Side-chain swaps in a minibinder against a Photobacterium antitoxin protein

Our target is the antitoxin Xre/MbcA/ParS-like toxin-binding domain-containing protein from Photobacterium leiognathi.

Here is its sequence: MSVLKSIVSKDGVITPDCLAKALGIDLDKLASLIGVPHLFLVEPDLISTPQCQIKLNNFAKIMYFIVRWSGSALHACTWYCTEPLAEFGGITAEQLFKQERYDALMHYFAHLRSGGYA

And here is our starting minibinder: MPLSEDLYIILYAFGLALAKAGLSKKEREEVLSELKEIIKEGMKKGESLEEIYRKAKKYVEEYLKKR

This is the structural model for those sequences.
């Protein structure tokens, strides 16, 4: 995905600064959205851990889908935090993400893209 | 006593940094054992994750400087 290419450093590490900039938010907001301490987005040795990179990679993929059909990063971030998802009992994408249910979110977006849910 | 996920990630990151700096397995285990004590003491004192990380990082930097 082109968003992932633009935010990945040459050693394959997602850069939180570039991801936040692409979404028009600061690092504090990014940390809040993905549920990690701010420290984990500023210290290079912590950023590059597999644990942080899994969260950053999945968040980038999820936001890519929401931005594309919502039309803007602002609308995407708002939807991510606030839209109750009936298929998941009314919890938000943010809640699913913080439960580490990345595959559930990706499958949900795949169904939206296919047009199966008007 | 099991560490929180955040503190485990911090120890993991320091272990990688020590290996990259060329420490032997024995040296890395000695440093990581001391880091675990720094973390335990910080938790007892109610220190924040950032305070604990800063102390641990200072210890590692001073250790590498003296090698």
């Amino acid at each position: 995905m082109s968003v992932l290419k633009s935010i990945v450093s040459k050693d394959g590490v997602i850069t939180p600064d570039c991801l936040a900039k692409a979404l028009g938010i600061d690092l504090d907001k990014l940390a809040s959205l993905i549920g990690v301490p701010h420290l984990f987005l500023v210290e290079p040795d912590l950023i590059s851990t597999p644990q942080c990179q899994i969260k950053l990679n999945n968040f980038a993929k999820i936001m890519y889908f929401i931005v594309r059909w919502s039309g803007s990063a602002l609308h995407a971030c708002t939807w991510y935090c606030t839209e109750p998802l009936a298929e998941f009992g009314g919890i938000t994408a943010e809640q699913l993400f913080k439960q580490e249910r990345y595959d559930a979110l990706m499958h949900y977006f795949a169904h939206l893209r296919s047009g199966g849910y008007a | 006593m099991p560490l929180s996920e955040d503190l485990y990630i911090i120890l993991y990151a320091f272990g990688l940094a020590l290996a990259k700096a060329g420490l032997s397995k024995k040296e890395r285990e000695e440093v990581l054992s001391e880091l675990k004590e720094i973390i335990k003491e910080g938790m007892k004192k109610g220190e924040s994750l950032e305070e604990i990380y800063r102390k641990a990082k200072k210890y590692v930097e001073e250790y590498l400087k003296k090698r």

Every structure and binding effect we discuss comes from computation, and none has been measured.

1. Our first candidate swaps binder leucine 49 to phenylalanine and lysine 57 to threonine, both in helix 3. Leu49 rests against target Pro37 and Leu39, while Lys57 forms a salt bridge with target Glu43. For this variant, we'd expect weaker binding than the starting design's. The model finds no reliable placement for it. Extra bulk or the lost charge could be responsible, and we can't separate them. The starting design remains the template, meaning the best design so far, on which we make each new swap.

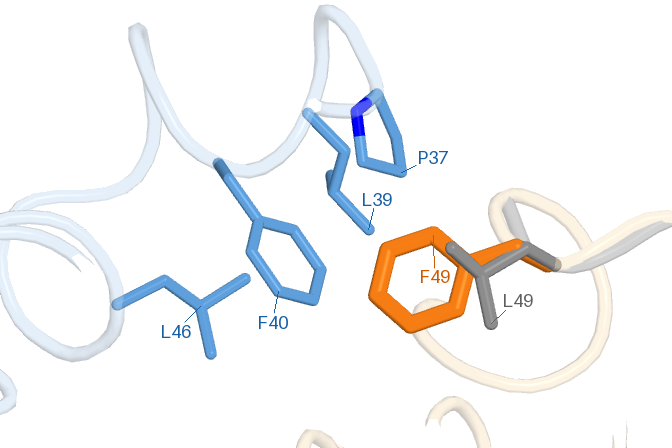
Leucine 49 to phenylalanine is laid onto the template's pose, with the old side chain gray, the new one orange, and target Pro37, Leu39, Phe40 and Leu46 blue. In every panel, a dashed line is a polar contact in that particular model; a bond that most other predictions lack is treated as absent in the text.

2. Next we swap only leucine 49 to isoleucine, again beside target Pro37 and Leu39. This appears to have essentially no effect on predicted binding, so we keep leucine. Ile49 touches target Pro37 and Phe40, and binder Glu5 picks up a salt bridge with target Lys55. A hydrophobic side chain of the same size seems to serve about equally well.

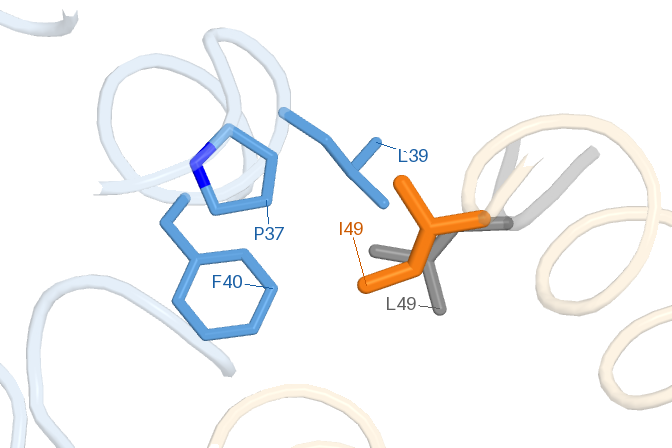
Leucine 49 to isoleucine is shown with target Pro37, Leu39 and Phe40.

3. In binder helix 1, we swap leucine 7 to glutamine. Leu7 has no lasting contact with the target. Given this swap, the model expects improved binding, and Gln7 enters the template. The glutamine makes no lasting contact either, so the contacts don't explain the gain.

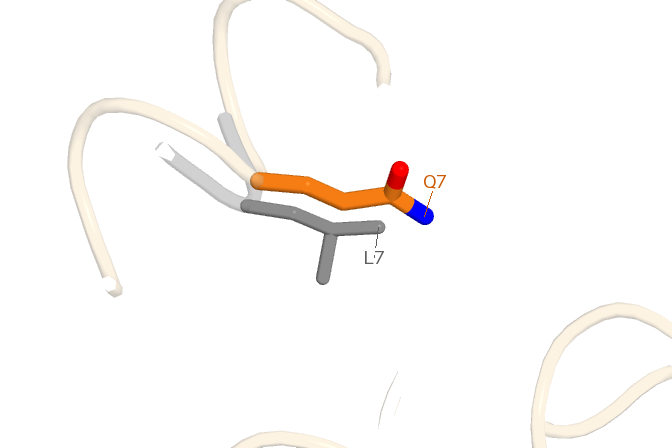
Leucine 7 to glutamine is shown, with no target residue near enough to draw.

4. Now take tyrosine 53 to aspartate, in binder helix 3, where the tyrosine lies against target Leu39, Glu43 and Leu46. For this variant, we'd expect far weaker binding than the template's, and Tyr53 stays. No convincing complex emerges. Aspartate probably fails to fill the ring's space, and it brings a negative charge toward target Glu43.

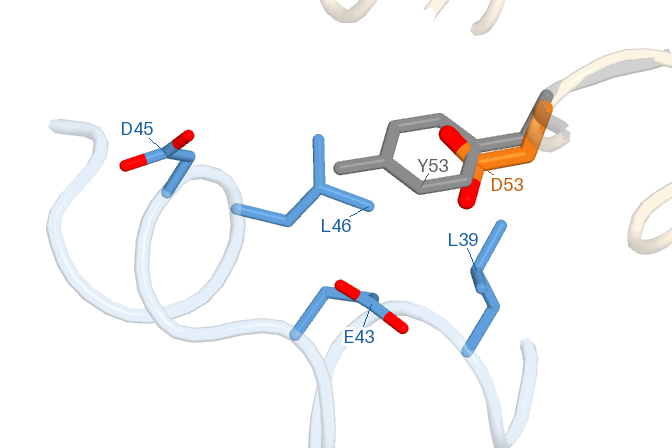
Tyrosine 53 to aspartate is laid onto the template's pose beside target Leu39, Glu43, Asp45 and Leu46.

5. Consider glutamate 5 to lysine. Binder Glu5, early in helix 1, sits close to another negative side chain, target Glu100. The swap appears to improve predicted binding, and we carry it forward. Lys5 makes a salt bridge with that glutamate, so the likely explanation is that repulsion has become attraction.

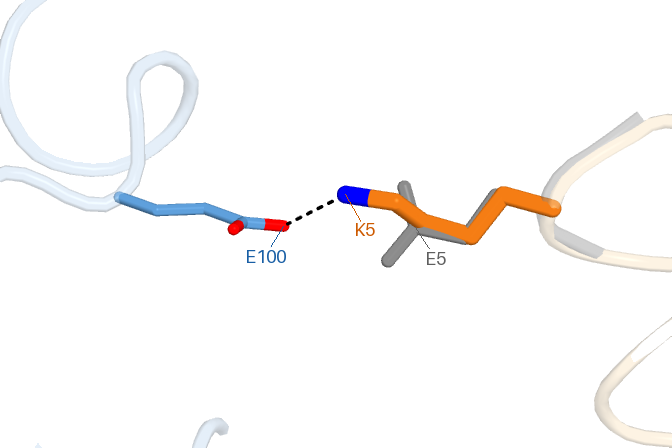
Glutamate 5 to lysine is shown with target Glu100.

6. One turn along the helix, we swap isoleucine 9 to valine. Ile9 leans on target Phe40 and Gln51. Given valine, the model expects improved binding, and this becomes the template. Val9 keeps those partners and adds target Thr49, while binder Ile10 loses its contact with target Phe40. Perhaps the smaller branched side chain lets the helix settle more comfortably.

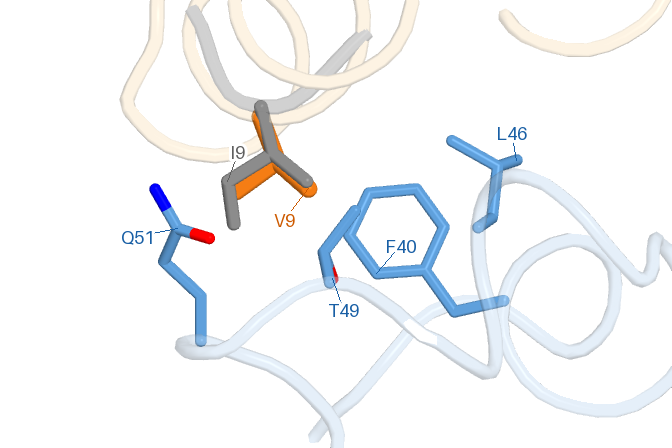
Isoleucine 9 to valine is shown among target Phe40, Leu46, Thr49 and Gln51.

7. Another turn along, we swap alanine 13 to glutamate. The alanine just grazes target Asp45, Leu46 and Thr49. For this variant, we'd expect much weaker binding than the template's, so we keep Ala13. The model can't place the candidate with confidence. A light contact need not mean spare room: glutamate may crowd the surface and repel target Asp45.

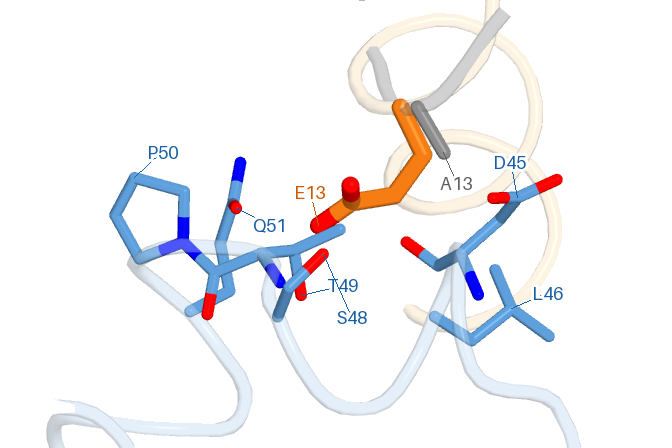
Alanine 13 to glutamate is overlaid on the template's pose near target Asp45, Leu46, Ser48, Thr49, Pro50 and Gln51.

8. Back in binder helix 3, we swap tyrosine 53 to phenylalanine, removing only the hydroxyl from the ring that meets target Leu39, Glu43 and Leu46. This appears to impair predicted binding severely, and the template stands. Phe53 keeps the same neighbors, and binder Lys5 regains its bridge to target Glu100, which comes and goes between models. In the starting design Tyr53 hydrogen-bonds to target Glu43, so the likely loss is a hydrogen-bond donor beside an acidic patch.

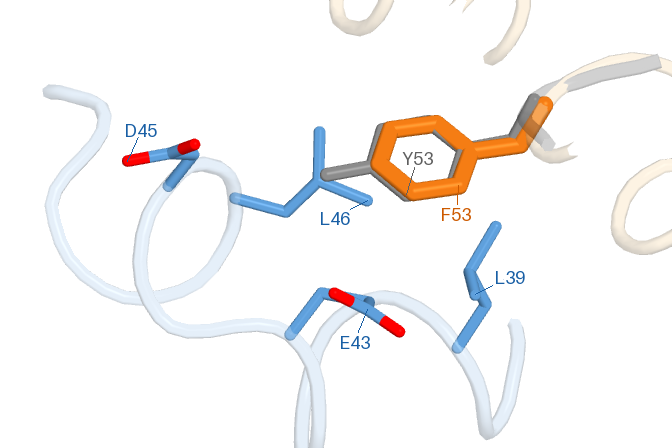
Tyrosine 53 to phenylalanine is shown against target Leu39, Glu43, Asp45 and Leu46.

9. This candidate combines aspartate 6 to glutamate, valine 9 to leucine, alanine 13 to lysine and glutamate 50 to arginine. Asp6 rests on target Pro37 and Phe40, and Val9 on target Phe40, Thr49 and Gln51. Ala13 skims target Asp45, Leu46 and Thr49, and Glu50, in helix 3, skims target Leu39. Given these swaps, the model expects greatly diminished binding, and we keep none. There is no dependable bound arrangement. Every side chain grows, so crowding is plausible, but we can't blame any one swap.

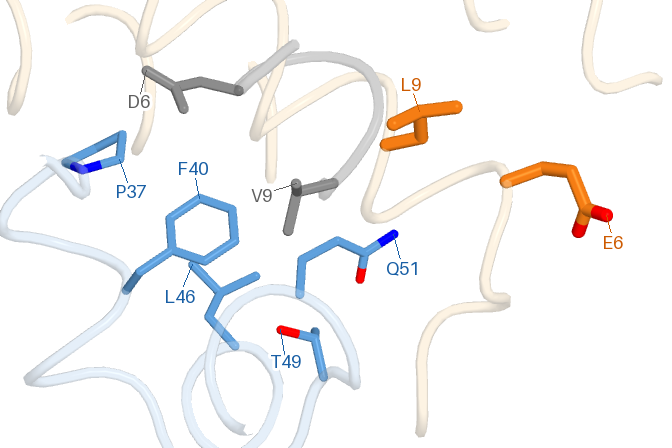
Valine 9 to leucine and aspartate 6 to glutamate are shown with target Pro37, Phe40, Leu46, Thr49 and Gln51.

10. Now we swap leucine 49 to valine. In the current template, Leu49 contacts target Pro37, Leu39 and Phe40. For the valine variant, we'd expect far weaker binding, so leucine remains. Val49 reaches only target Pro37. Binder Lys5 pairs with target Glu100 and binder Ile10 returns to target Phe40, but these don't compensate. Valine is probably too short to cover this hydrophobic patch.

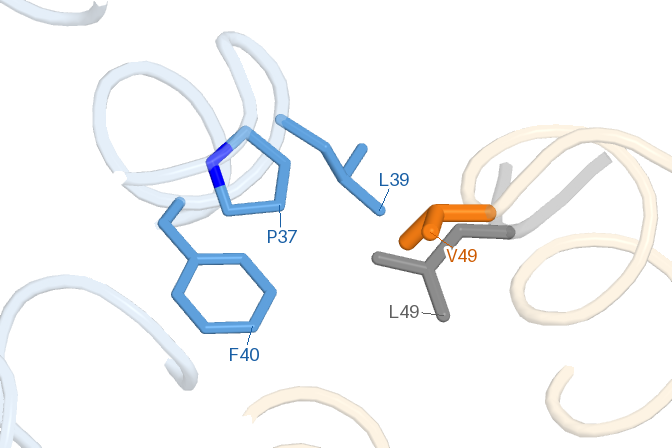
Leucine 49 to valine is shown beside target Pro37, Leu39 and Phe40.

11. Near the end of binder helix 3, we swap lysine 65 to alanine. The lysine has no regular partner on the target. The swap appears to leave predicted binding about the same, and we don't adopt it. Ala65 has no partner either, which fits a position outside the interface, though the bridge from binder Lys5 to target Glu100 shows up again.

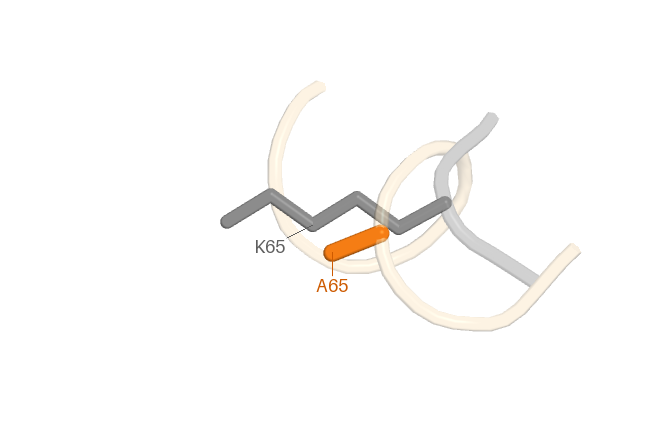
Lysine 65 to alanine is shown, with no target residue in drawing range.

12. In binder helix 1, we pair aspartate 6 to arginine with tyrosine 12 to arginine. Asp6 sits against target Pro37 and Phe40, and Tyr12 against target Pro50 and Gln51. Given both arginines, the model expects sharply diminished binding, and the template is unchanged. The candidate's position on the target is uncertain. Long, charged side chains may suit these uncharged surfaces poorly, though either swap could be the cause.

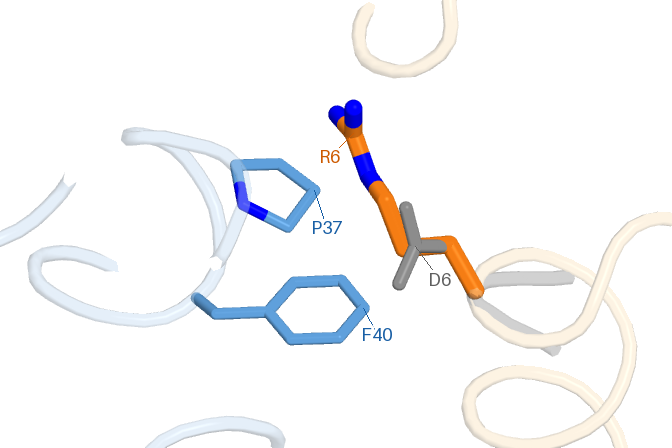
Aspartate 6 to arginine is laid onto the template's pose beside target Pro37 and Phe40.

13. Here we swap tyrosine 12 to leucine, leucine 49 to isoleucine, glutamate 50 to arginine and tyrosine 53 to histidine. Tyr12 meets target Pro50 and Gln51, and Leu49 meets target Pro37, Leu39 and Phe40. Glu50 brushes target Leu39, and Tyr53 covers target Leu39, Glu43 and Leu46. For this variant, we'd expect much weaker binding than the template's, so we set it aside. It yields no trustworthy complex. The earlier single swaps make losing Tyr53 a reasonable suspect, but this candidate doesn't isolate it.

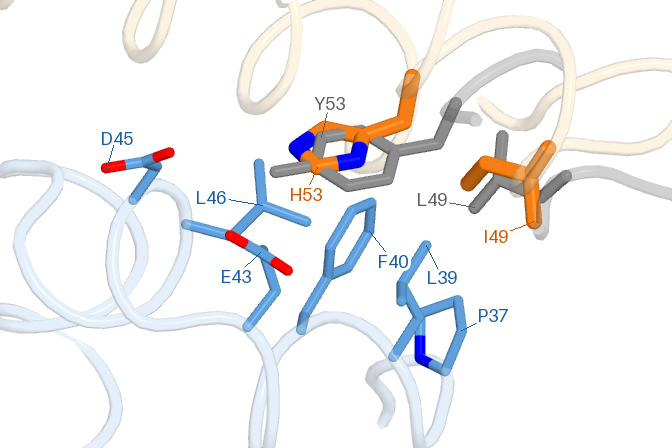
Tyrosine 53 to histidine and leucine 49 to isoleucine are shown with target Pro37, Leu39, Phe40, Glu43, Asp45 and Leu46.

14. Next comes leucine 49 to tryptophan, where the binder faces target Pro37, Leu39 and Phe40. This appears to impair predicted binding greatly, and we retain leucine. The model settles on no clear placement, probably because the double ring is too bulky. With valine also disfavored, isoleucine tolerated alone, and phenylalanine part of a losing pair, we can infer a narrow size preference.

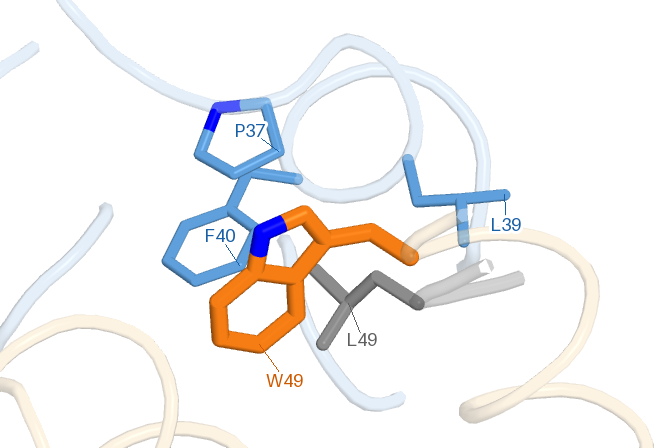
Leucine 49 to tryptophan is shown with target Pro37, Leu39 and Phe40.

15. In binder helix 1, we swap tyrosine 12 to threonine and leucine 16 to glutamine. Tyr12 lies on target Pro50 and Gln51, while Leu16 has no consistent target contact. Given the pair, the model expects improved binding, and both enter the template. Thr12 nestles against target Thr49 and Gln51, hydrogen-bonding to the latter, and Gln16 grazes target Ser48, Thr49 and Pro50. Binder Ala13 now presses on target Asp45 and Leu46, and binder Lys5 bridges to target Glu100. A smaller, polar residue at 12 may let the helix sit closer, but we can credit only the pair.

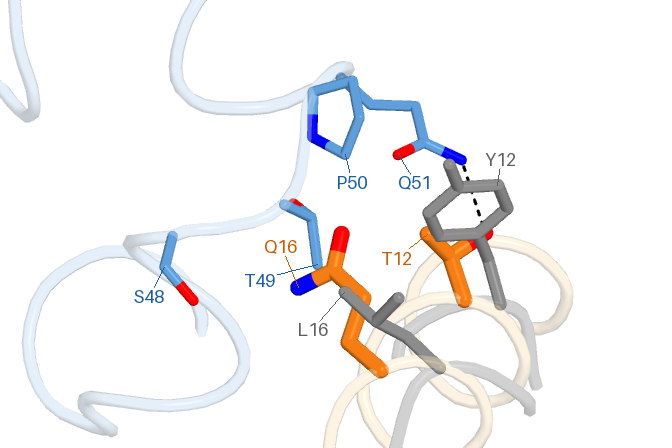
Tyrosine 12 to threonine and leucine 16 to glutamine are shown with target Ser48, Thr49, Pro50 and Gln51.

16. We now combine valine 9 to serine with lysine 57 to arginine. Val9 contacts target Phe40, Thr49 and Gln51, and Lys57 pairs with target Glu43. For this variant, we'd expect far weaker binding than the template's, and neither swap is kept. The model offers no reliable complex. Serine probably gives up hydrophobic contact with target Phe40, and arginine keeps the charge but changes its shape. Either could matter.

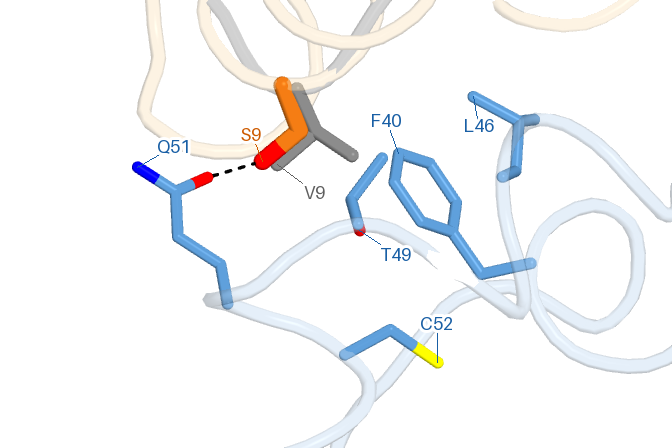
Valine 9 to serine is shown among target Phe40, Leu46, Thr49, Gln51 and Cys52.

17. This candidate swaps tyrosine 8 to glutamine and phenylalanine 14 to methionine in binder helix 1, with glutamate 30 to arginine and leucine 35 to alanine in helix 2. Tyr8 only brushes target Gln51, Phe14 brushes target Asp45, and the others make no sustained target contact. Together, the swaps appear to improve predicted binding, and we keep them all. The new side chains touch the target as little as the old ones did. Elsewhere, binder Lys57 gains a salt bridge with target Asp45, and binder Ala13 eases off target Leu46. A small shift in seating may be responsible, but we can't assign it to one swap.

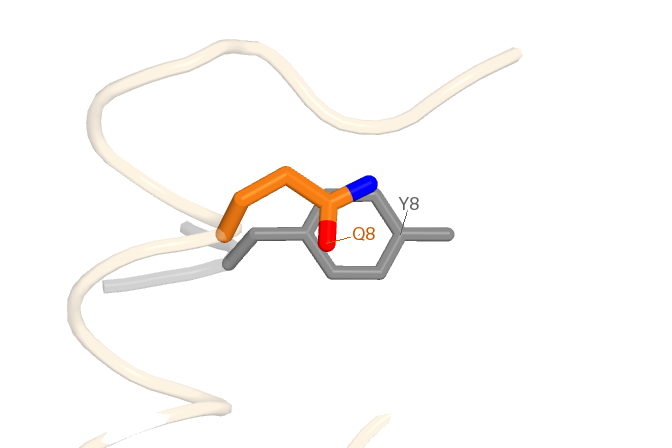
Tyrosine 8 to glutamine is shown, with no target residue close enough to draw.

That candidate is our best overall. It is predicted to bind far better than the starting design, and its interface is modelled with confidence.

Its sequence is: MPLSKDQQVILTAMGQALAKAGLSKKERERVLSEAKEIIKEGMKKGESLEEIYRKAKKYVEEYLKKR

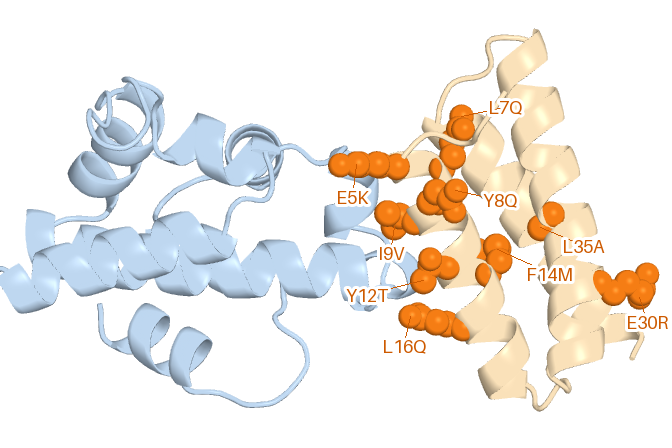
The final complex is shown with the target pale blue, the binder pale orange, and side chains that differ from the start as orange spheres.

So what does this target want from a binder? The predictions favor an interface carried by binder helices 1 and 3. On helix 3, they favor tyrosine at 53, with its ring against target Leu39 and Leu46 and its hydroxyl available to target Glu43 and Asp45. Binder Lys57 pairs with those same acids, though it is never swapped alone. At 49 they favor a leucine-sized hydrophobic side chain against target Pro37 and Phe40, while neighboring binder Glu50 rests on target Leu39.

On helix 1, the predictions favor a positive charge at 5, opposite target Glu100, and then compact side chains along the contact face. Asp6 lies against target Pro37 and Phe40, Val9 against target Phe40, Thr49 and Gln51, and Ala13 against target Asp45. Thr12, adopted together with Gln16, hydrogen-bonds to target Gln51.

They disfavor acidic side chains at binder positions 5, 13 and 53, losing the hydroxyl at 53, and going as small as valine or as large as tryptophan at 49. Less certainly, since these swaps come in groups, they also disfavor longer charged residues at 6, arginine at 12, and leucine or serine at 9.